Q: The target is a RICIN domain-containing protein from Streptomyces.

Target sequence: MKKRQASLTVRTRIAALALGLGTLVTGLFPGSASASGASASQAGVAAAGTEFVSLGTLRCLDSNGRGDVYTLRCNYGDYQRWEGTASFNSPGLIRNVATGLCLQRPTTDRGPIIADRCRPNYGPQMWKLRTTGSPEAEIYSGSACLDSNAAGSVYALGCNGGNYQKWYRVYRPA

Starting minibinder: MIDFKNLTPNEVVDLMVELNEAIEELDLPKEVREEGKKLIKAVKKDPKFSKSMLKKLVEMLEKVEKVLEEAKKQ

Predicted complex (target, then binder):
Amino acid sequence: MKKRQASLTVRTRIAALALGLGTLVTGLFPGSASASGASASQAGVAAAGTEFVSLGTLRCLDSNGRGDVYTLRCNYGDYQRWEGTASFNSPGLIRNVATGLCLQRPTTDRGPIIADRCRPNYGPQMWKLRTTGSPEAEIYSGSACLDSNAAGSVYALGCNGGNYQKWYRVYRPA
Amino acid sequence: MIDFKNLTPNEVVDLMVELNEAIEELDLPKEVREEGKKLIKAVKKDPKFSKSMLKKLVEMLEKVEKVLEEAKKQ
């Protein structure tokens, strides 16, 4: 309790000081320019789910109602929370809590990562986790690992063991 | 003063995220920014989040707060 309260206090102090300096925080990420704007209208506590925080960028996996998938600054909302049946032991779905859509690897050469209508046992939507350390993991489907870059793009590449293909898994209760 | 001795792994990730956002989005002195980047790299390489590493992380965030507070006074 004391440490959690202290952590929240630090965030509050830094955010307040940043506003006082006139620092602008903008959603400059390409495929999601309007996504955080739509998510910003959310009120109250977000639903339970897992946030995936890129080790490479320390940004959160995010999605929107159109099924675009990207990373943004972590905002602790439902669009950055994921659930489903994917695990370390078996392939499964990774479903966005806010949209109900499921993460899907490209189905065409050089195609995008998207979120689409959930189809259990549909190979492109079957993801498995592989530990690379605690609390980090790779997230893969077929031979491809979920990957990201500093611009906020998310894609699938052959697994390379790099930090852009590693994700902290942060479970948030409701 | 944050009690670094009892941070959970989730809280450590949260603190790293906050430090990284400060480094990327705020106009911090170059030496503070580089010190913060080096610390984030070190925490990522310490999967058990040792207490000495967590102490440094908390101290770095407090340093960022002090720098911002000093800048506000000017």

A: Every structure and binding effect here is computed, not measured.

Q: With the starting binder as the template, what about M16→Y, E18→D, E25→P and A71→G? M16 touches target Y168, E18 and E25 form salt bridges with target R11 and R73 respectively, and A71 has no lasting contact.

A: Computed binding goes down sharply. No reliable pose emerges, so contacts cannot explain it, though proline and glycine may destabilize their helices.

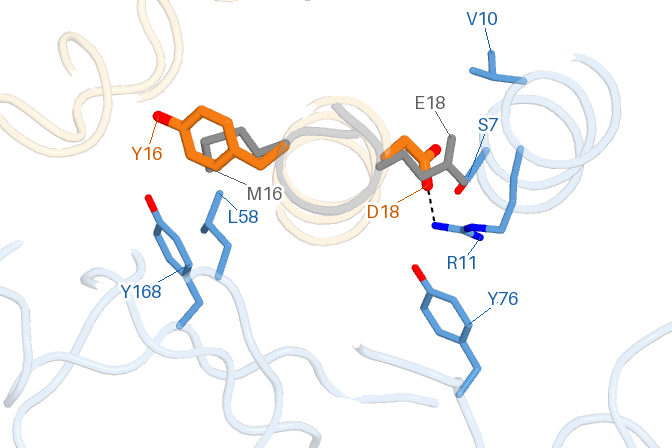
Binder E18→D and M16→Y near target R11 and Y168, with old side chains gray, new ones orange and target residues blue. Dashes in these pictures mark polar contacts in a single prediction; a bond that most other predictions lack is treated as absent in the text.

Q: And E18→M with K44→Y? E18 pairs with target R11, while K44, in helix 2, touches target L58 and hydrogen-bonds to the backbone of target L55.

A: Predicted affinity is much lower. In a shifted pose, M18 meets target R13, L17 and L24, and Y44 keeps the lysine's contacts. These give no obvious reason for the drop.

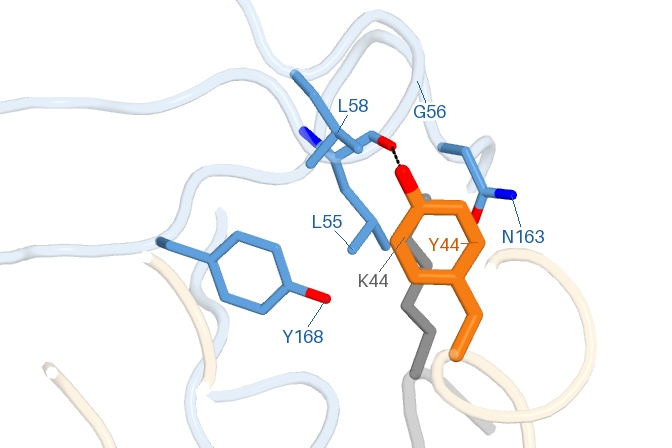
Binder K44→Y beside target L55 and L58.

Q: How about M1→S, E11→R, V13→Y and L15→R? M1 has no stable partner. In helix 1, E11 touches target R4, V13 sits against target V53, Y168 and V170, and L15 grazes target S7.

A: This is expected to hurt binding badly. The binder shifts, R11 loses contact, and Y13 no longer reaches target V53. Tyrosine may be too bulky, or the added arginines may disagree with an arginine-rich target.

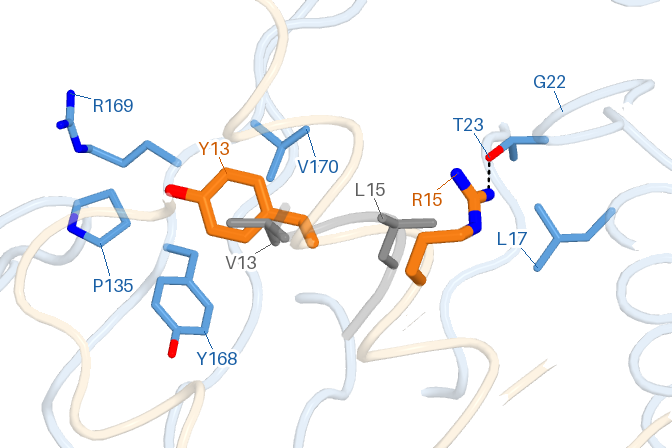
Binder V13→Y and L15→R with target L17, Y168 and V170.

Q: What of E18→K, E21→W, E25→R and L68→Y? E18 engages target R11, E21 and E25 meet target R73, and L68, in helix 3, touches target L17.

A: The variant is inferior by the score. W21 lies against target V25 and R73, but binder R25 brings a like charge near that arginine, and the shifted binder loses its bridge from E24 to target R59. Repulsion is a plausible contributor.

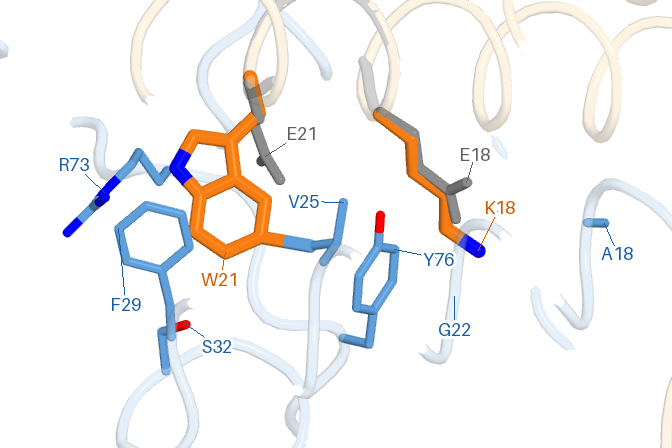
Binder E18→K and E21→W near target V25, R73 and Y76, with the old binder overlaid on the new pose.

Q: And E24→R with L68→S? E24 bridges to target R59, and L68 rests on target L17.

A: Predicted affinity is about the same, so the template stays. Binder R24 sits near the like charge of target R59, and S68 loses contact. The shifted binder's N-terminal loop gains contacts with target F52, G84 and R169, which may compensate.

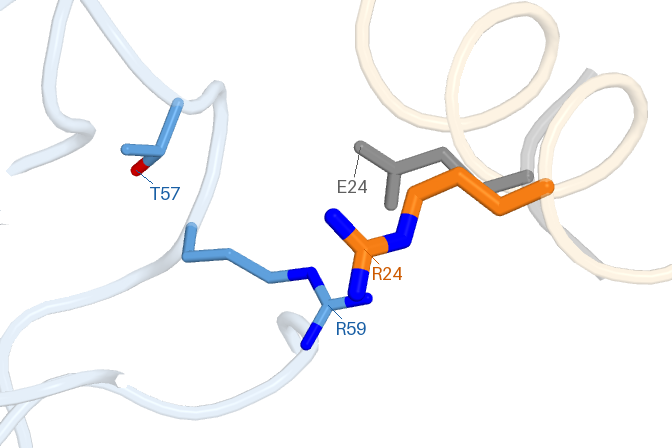
Binder E24→R beside target T57 and R59.

Q: What about E18→L and K73→R? E18 has its salt bridge to target R11, and the binder's K73, in helix 3, has no regular partner.

A: This is predicted to improve binding and becomes the template. The pose moves, L18 nestles against target R13 and I14, and binder E21 bridges to target R13. Binder R73 stays unengaged, so leucine's fit against the target helix is the likelier cause. Hydrophobicity is no guarantee, given the variant containing M18.

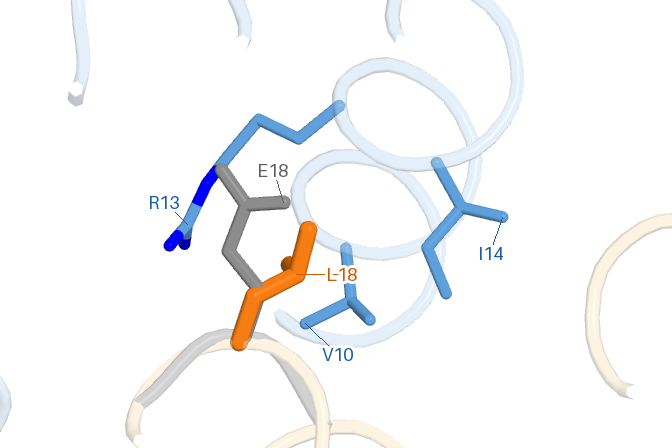
Binder E18→L near target V10, R13 and I14, with the old binder overlaid on the new pose.

Q: From there, E21→Y and V64→W? E21 now pairs with target R13, and V64, in helix 3, brushes target I14.

A: Computed binding goes down. Y21 hydrogen-bonds to target R73, W64 finds no lasting partner, and binder L18 slips off target R13. The new bond may not repay the lost hold on that helix.

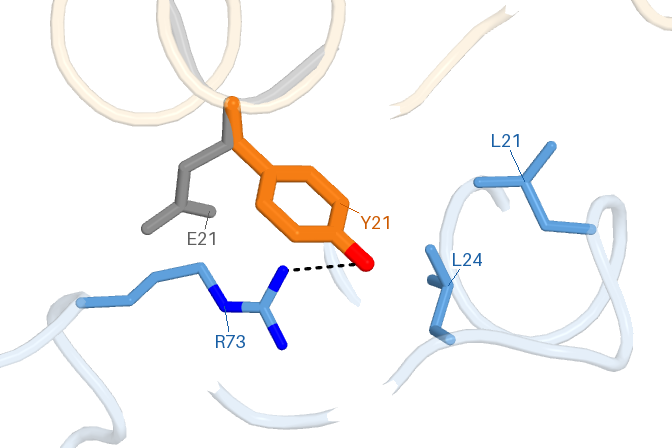
Binder E21→Y near target L21, L24 and R73, with the old binder overlaid on the new pose.

Q: And E21→G with L26→I? E21 bridges to target R13, and L26, in the loop after helix 1, touches target S7 and V10.

A: The pair is predicted to impair binding severely. G21 loses contact, and I26 only grazes target L21 as the binder shifts. Glycine removes the salt bridge and may also loosen helix 1.

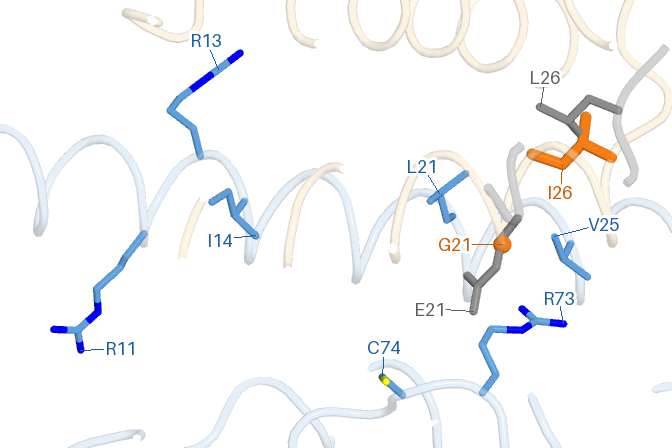
Binder L26→I and E21→G with target R13, L21 and R73.

Q: How do L18→N, K44→V, P47→F and F49→M fare? L18 touches target R13 and I14, and K44 holds target L55 and L58. In a loop, P47 skims target G133 to P135, and F49 rests on target P135.

A: They are far inferior by the score. F47 reaches target P135 and Y168, but N18 loses target I14, V44 loses the hydrogen bond to target L55, and M49 disengages. Any of these losses could matter.

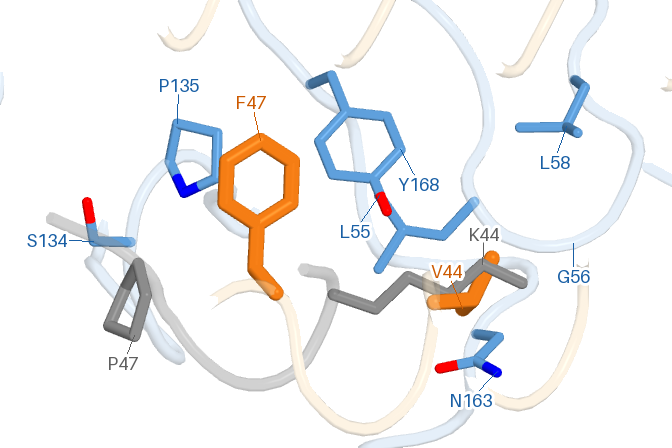
Binder K44→V and P47→F near target L55, P135 and Y168.

Q: What about G36→V and K44→E, both in helix 2? G36 has no consistent contact, and K44 meets target L58 and the backbone of target L55.

A: Computed binding is essentially unchanged, and neither mutation is kept. V36 stays out of the interface, while E44 hydrogen-bonds to target N163, perhaps an even trade.

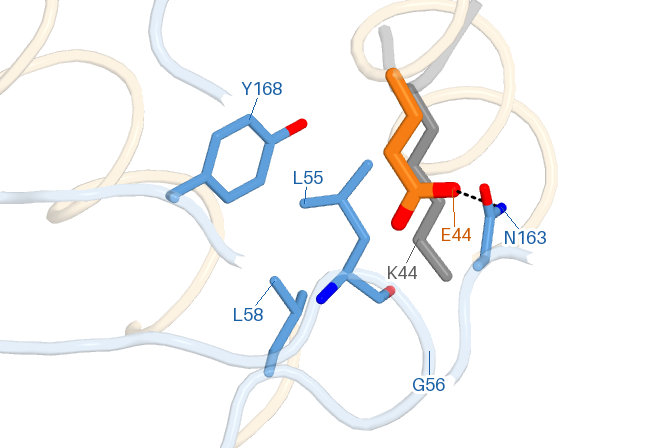
Binder K44→E with target L55, L58 and N163.

Q: And D27→I with L28→M? Both sit in the loop after helix 1, without persistent target contacts.

A: Predicted affinity is higher, making this the template. I27 lies against target S7, V10 and R11, and M28 against target R11, I14 and A15. The shift also brings binder A22 and V32 onto target I14, although binder K44 loses its hydrogen bond. The gain probably comes from burying more of the target helix's nonpolar surface.

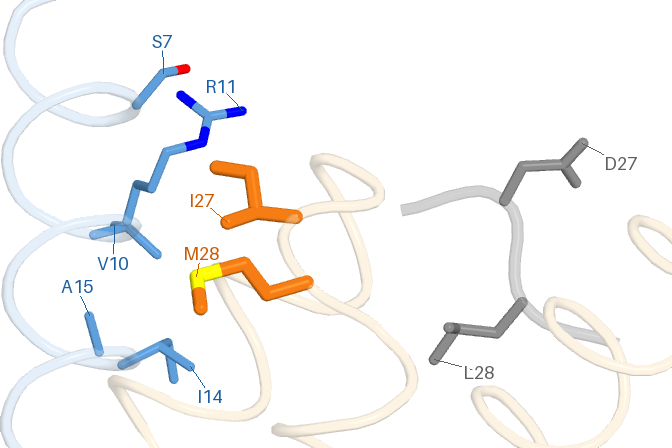
Binder D27→I and L28→M near target V10, R11 and I14, with the old binder overlaid on the new pose.

Q: What of L15→N, M16→Q, L18→I and K48→Y? L15 touches target L17, M16 target L58, and L18 target V10, R13 and I14. The loop backbone at K48 hydrogen-bonds to target S134.

A: This is expected to hurt binding greatly. The variant cannot be placed with confidence, leaving no contacts to interpret. Putting polar side chains against the target's leucines is one possible cause.

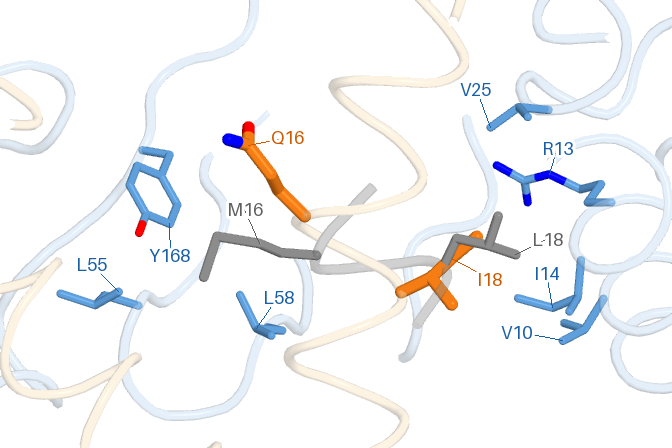
Binder L18→I and M16→Q near target I14 and L58, with the variant overlaid on the template's pose.

Q: And M1→T, N10→F, M28→Y and S52→D? M1 touches target G20, N10 target V170, and M28 target R11, I14 and A15. S52, in helix 3, hydrogen-bonds to target K166.

A: Computed binding goes down steeply. The binder docks differently, with F10 on target R169, V170 and Y171, Y28 just brushing target L21, and D52 unpaired. The larger rings may not fit the earlier arrangement, but no mutation is isolated.

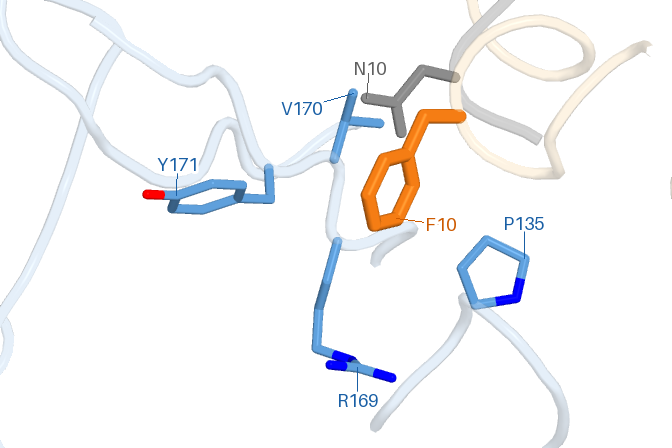
Binder N10→F beside target R169, V170 and Y171.

Q: How about I2→S and E25→D? I2, in the N-terminal loop, touches target G22 and V25. E25 hydrogen-bonds to target S7 and bridges to target R73.

A: Predicted affinity is lower. The binder adopts a different pose in which neither new residue holds a contact. Losing the nonpolar anchor may contribute, though this pair cannot separate that from shortening the acid.

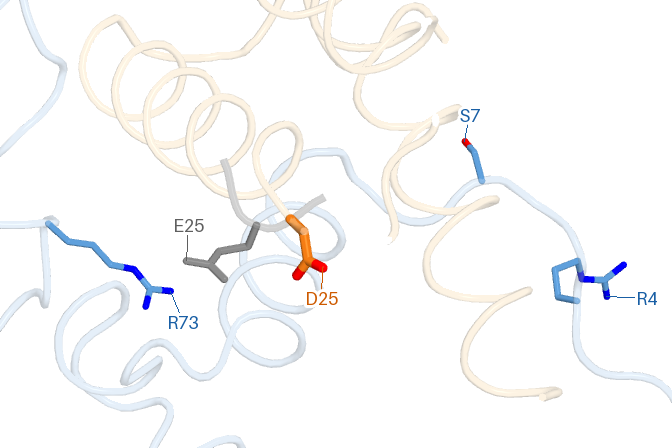
Binder E25→D with target R4, S7 and R73.

Q: What about P9→A, N10→T, E25→D and E31→L? Early in helix 1, P9 touches target P135 and N10 target V170. E25 engages target S7 and R73, and E31, in helix 2, touches target A18.

A: The variant is superior by the score and becomes the template. A9, T10 and L31 keep the same partners, and D25 still bridges to target R73, so aspartate is tolerated here. Leucine may suit nonpolar target A18, but the contacts do not really explain the gain.

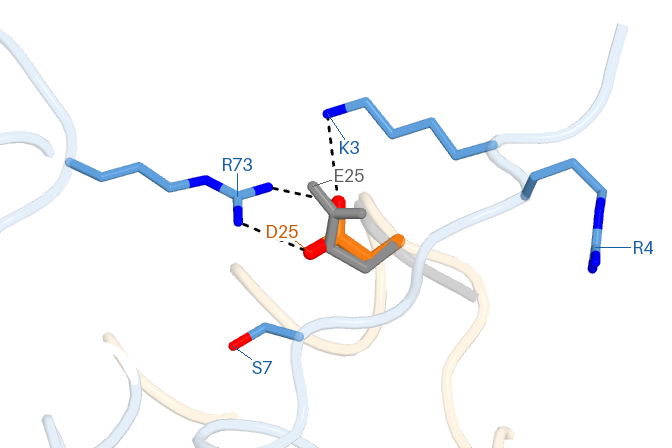
Binder E25→D among target K3, R4, S7 and R73.

Q: And L31→A with E35→A? In helix 2, L31 touches target A18, and E35 touches target L17 and A18.

A: They are expected to neither help nor hurt, and the template stands. A31 only skims target I14 and A18, while A35 retains target L17. Long side chains seem dispensable here.

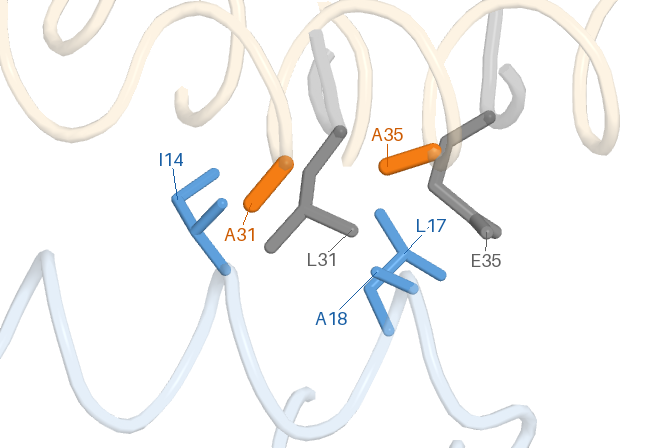
Binder E35→A and L31→A near target I14, L17 and A18.

Q: What of E21→D and M60→K? E21 now lies against target R73, and M60, in helix 3, against target L58.

A: These are predicted to impair binding heavily. D21 gains a salt bridge to target R73, but K60 leaves target L58, and the shift pulls binder F4 and L15 off target L17. Lysine probably suits that nonpolar spot poorly, though the shorter acid could also displace the binder.

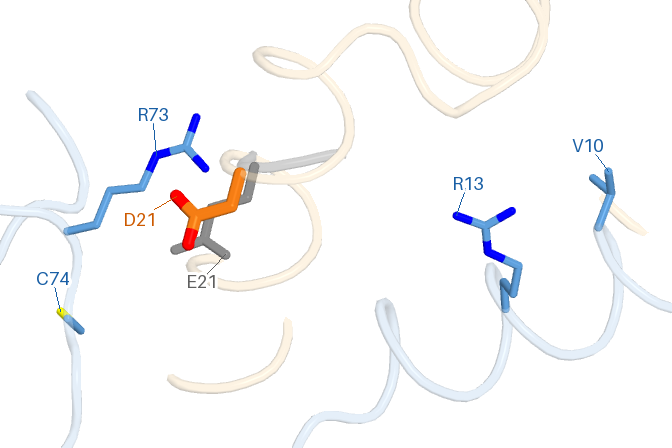
Binder E21→D with target R13, R73 and C74.

Q: Which design comes out best overall?

A: The one carrying P9→A, N10→T, E18→L, E25→D, D27→I, L28→M, E31→L and K73→R. Its predicted affinity is far higher than the starting binder's, and its interface is modelled with confidence.

Final sequence: MIDFKNLTATEVVDLMVLLNEAIEDLIMPKLVREEGKKLIKAVKKDPKFSKSMLKKLVEMLEKVEKVLEEAKRQ

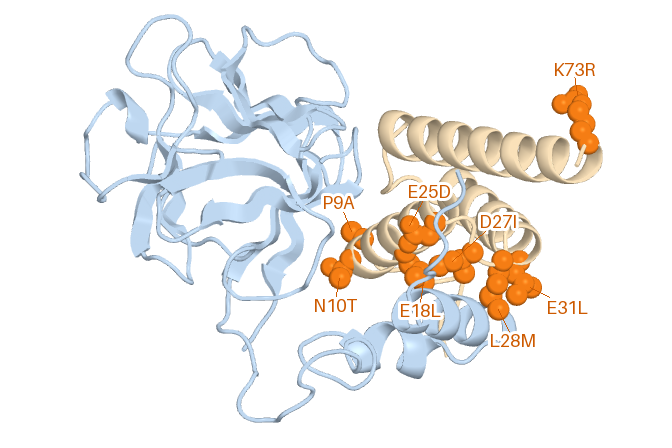
The whole final complex, with the target pale blue, the binder pale orange and side chains that differ from the start as orange spheres.

Q: What does this target want from a binder?

A: The predictions favor nonpolar cover for the target helix bearing V10, I14 and L17, supplied by binder L15, L18, A22, I27, M28 and V32. They also favor modest nonpolar side chains elsewhere: binder V13 against target V53, Y168 and V170, binder M53 against target P135 and Y168, and binder M16 and M60 against target L58.

Around these patches, binder acids D14, E24 and D25 meet the target's arginines R172, R59 and R73, while binder K48, S50 and S52 hydrogen-bond to target S134, E136 and K166. Not every salt bridge is needed, since those from binder positions 18 and 24 can go without a net predicted loss.

Because the mutations come in groups, the warnings are tentative. The predictions argue against proline or glycine replacing helix 1's acids, large rings at binder positions 13, 21 and 28, and polar or charged replacements for binder L15, M16, L18 and M60.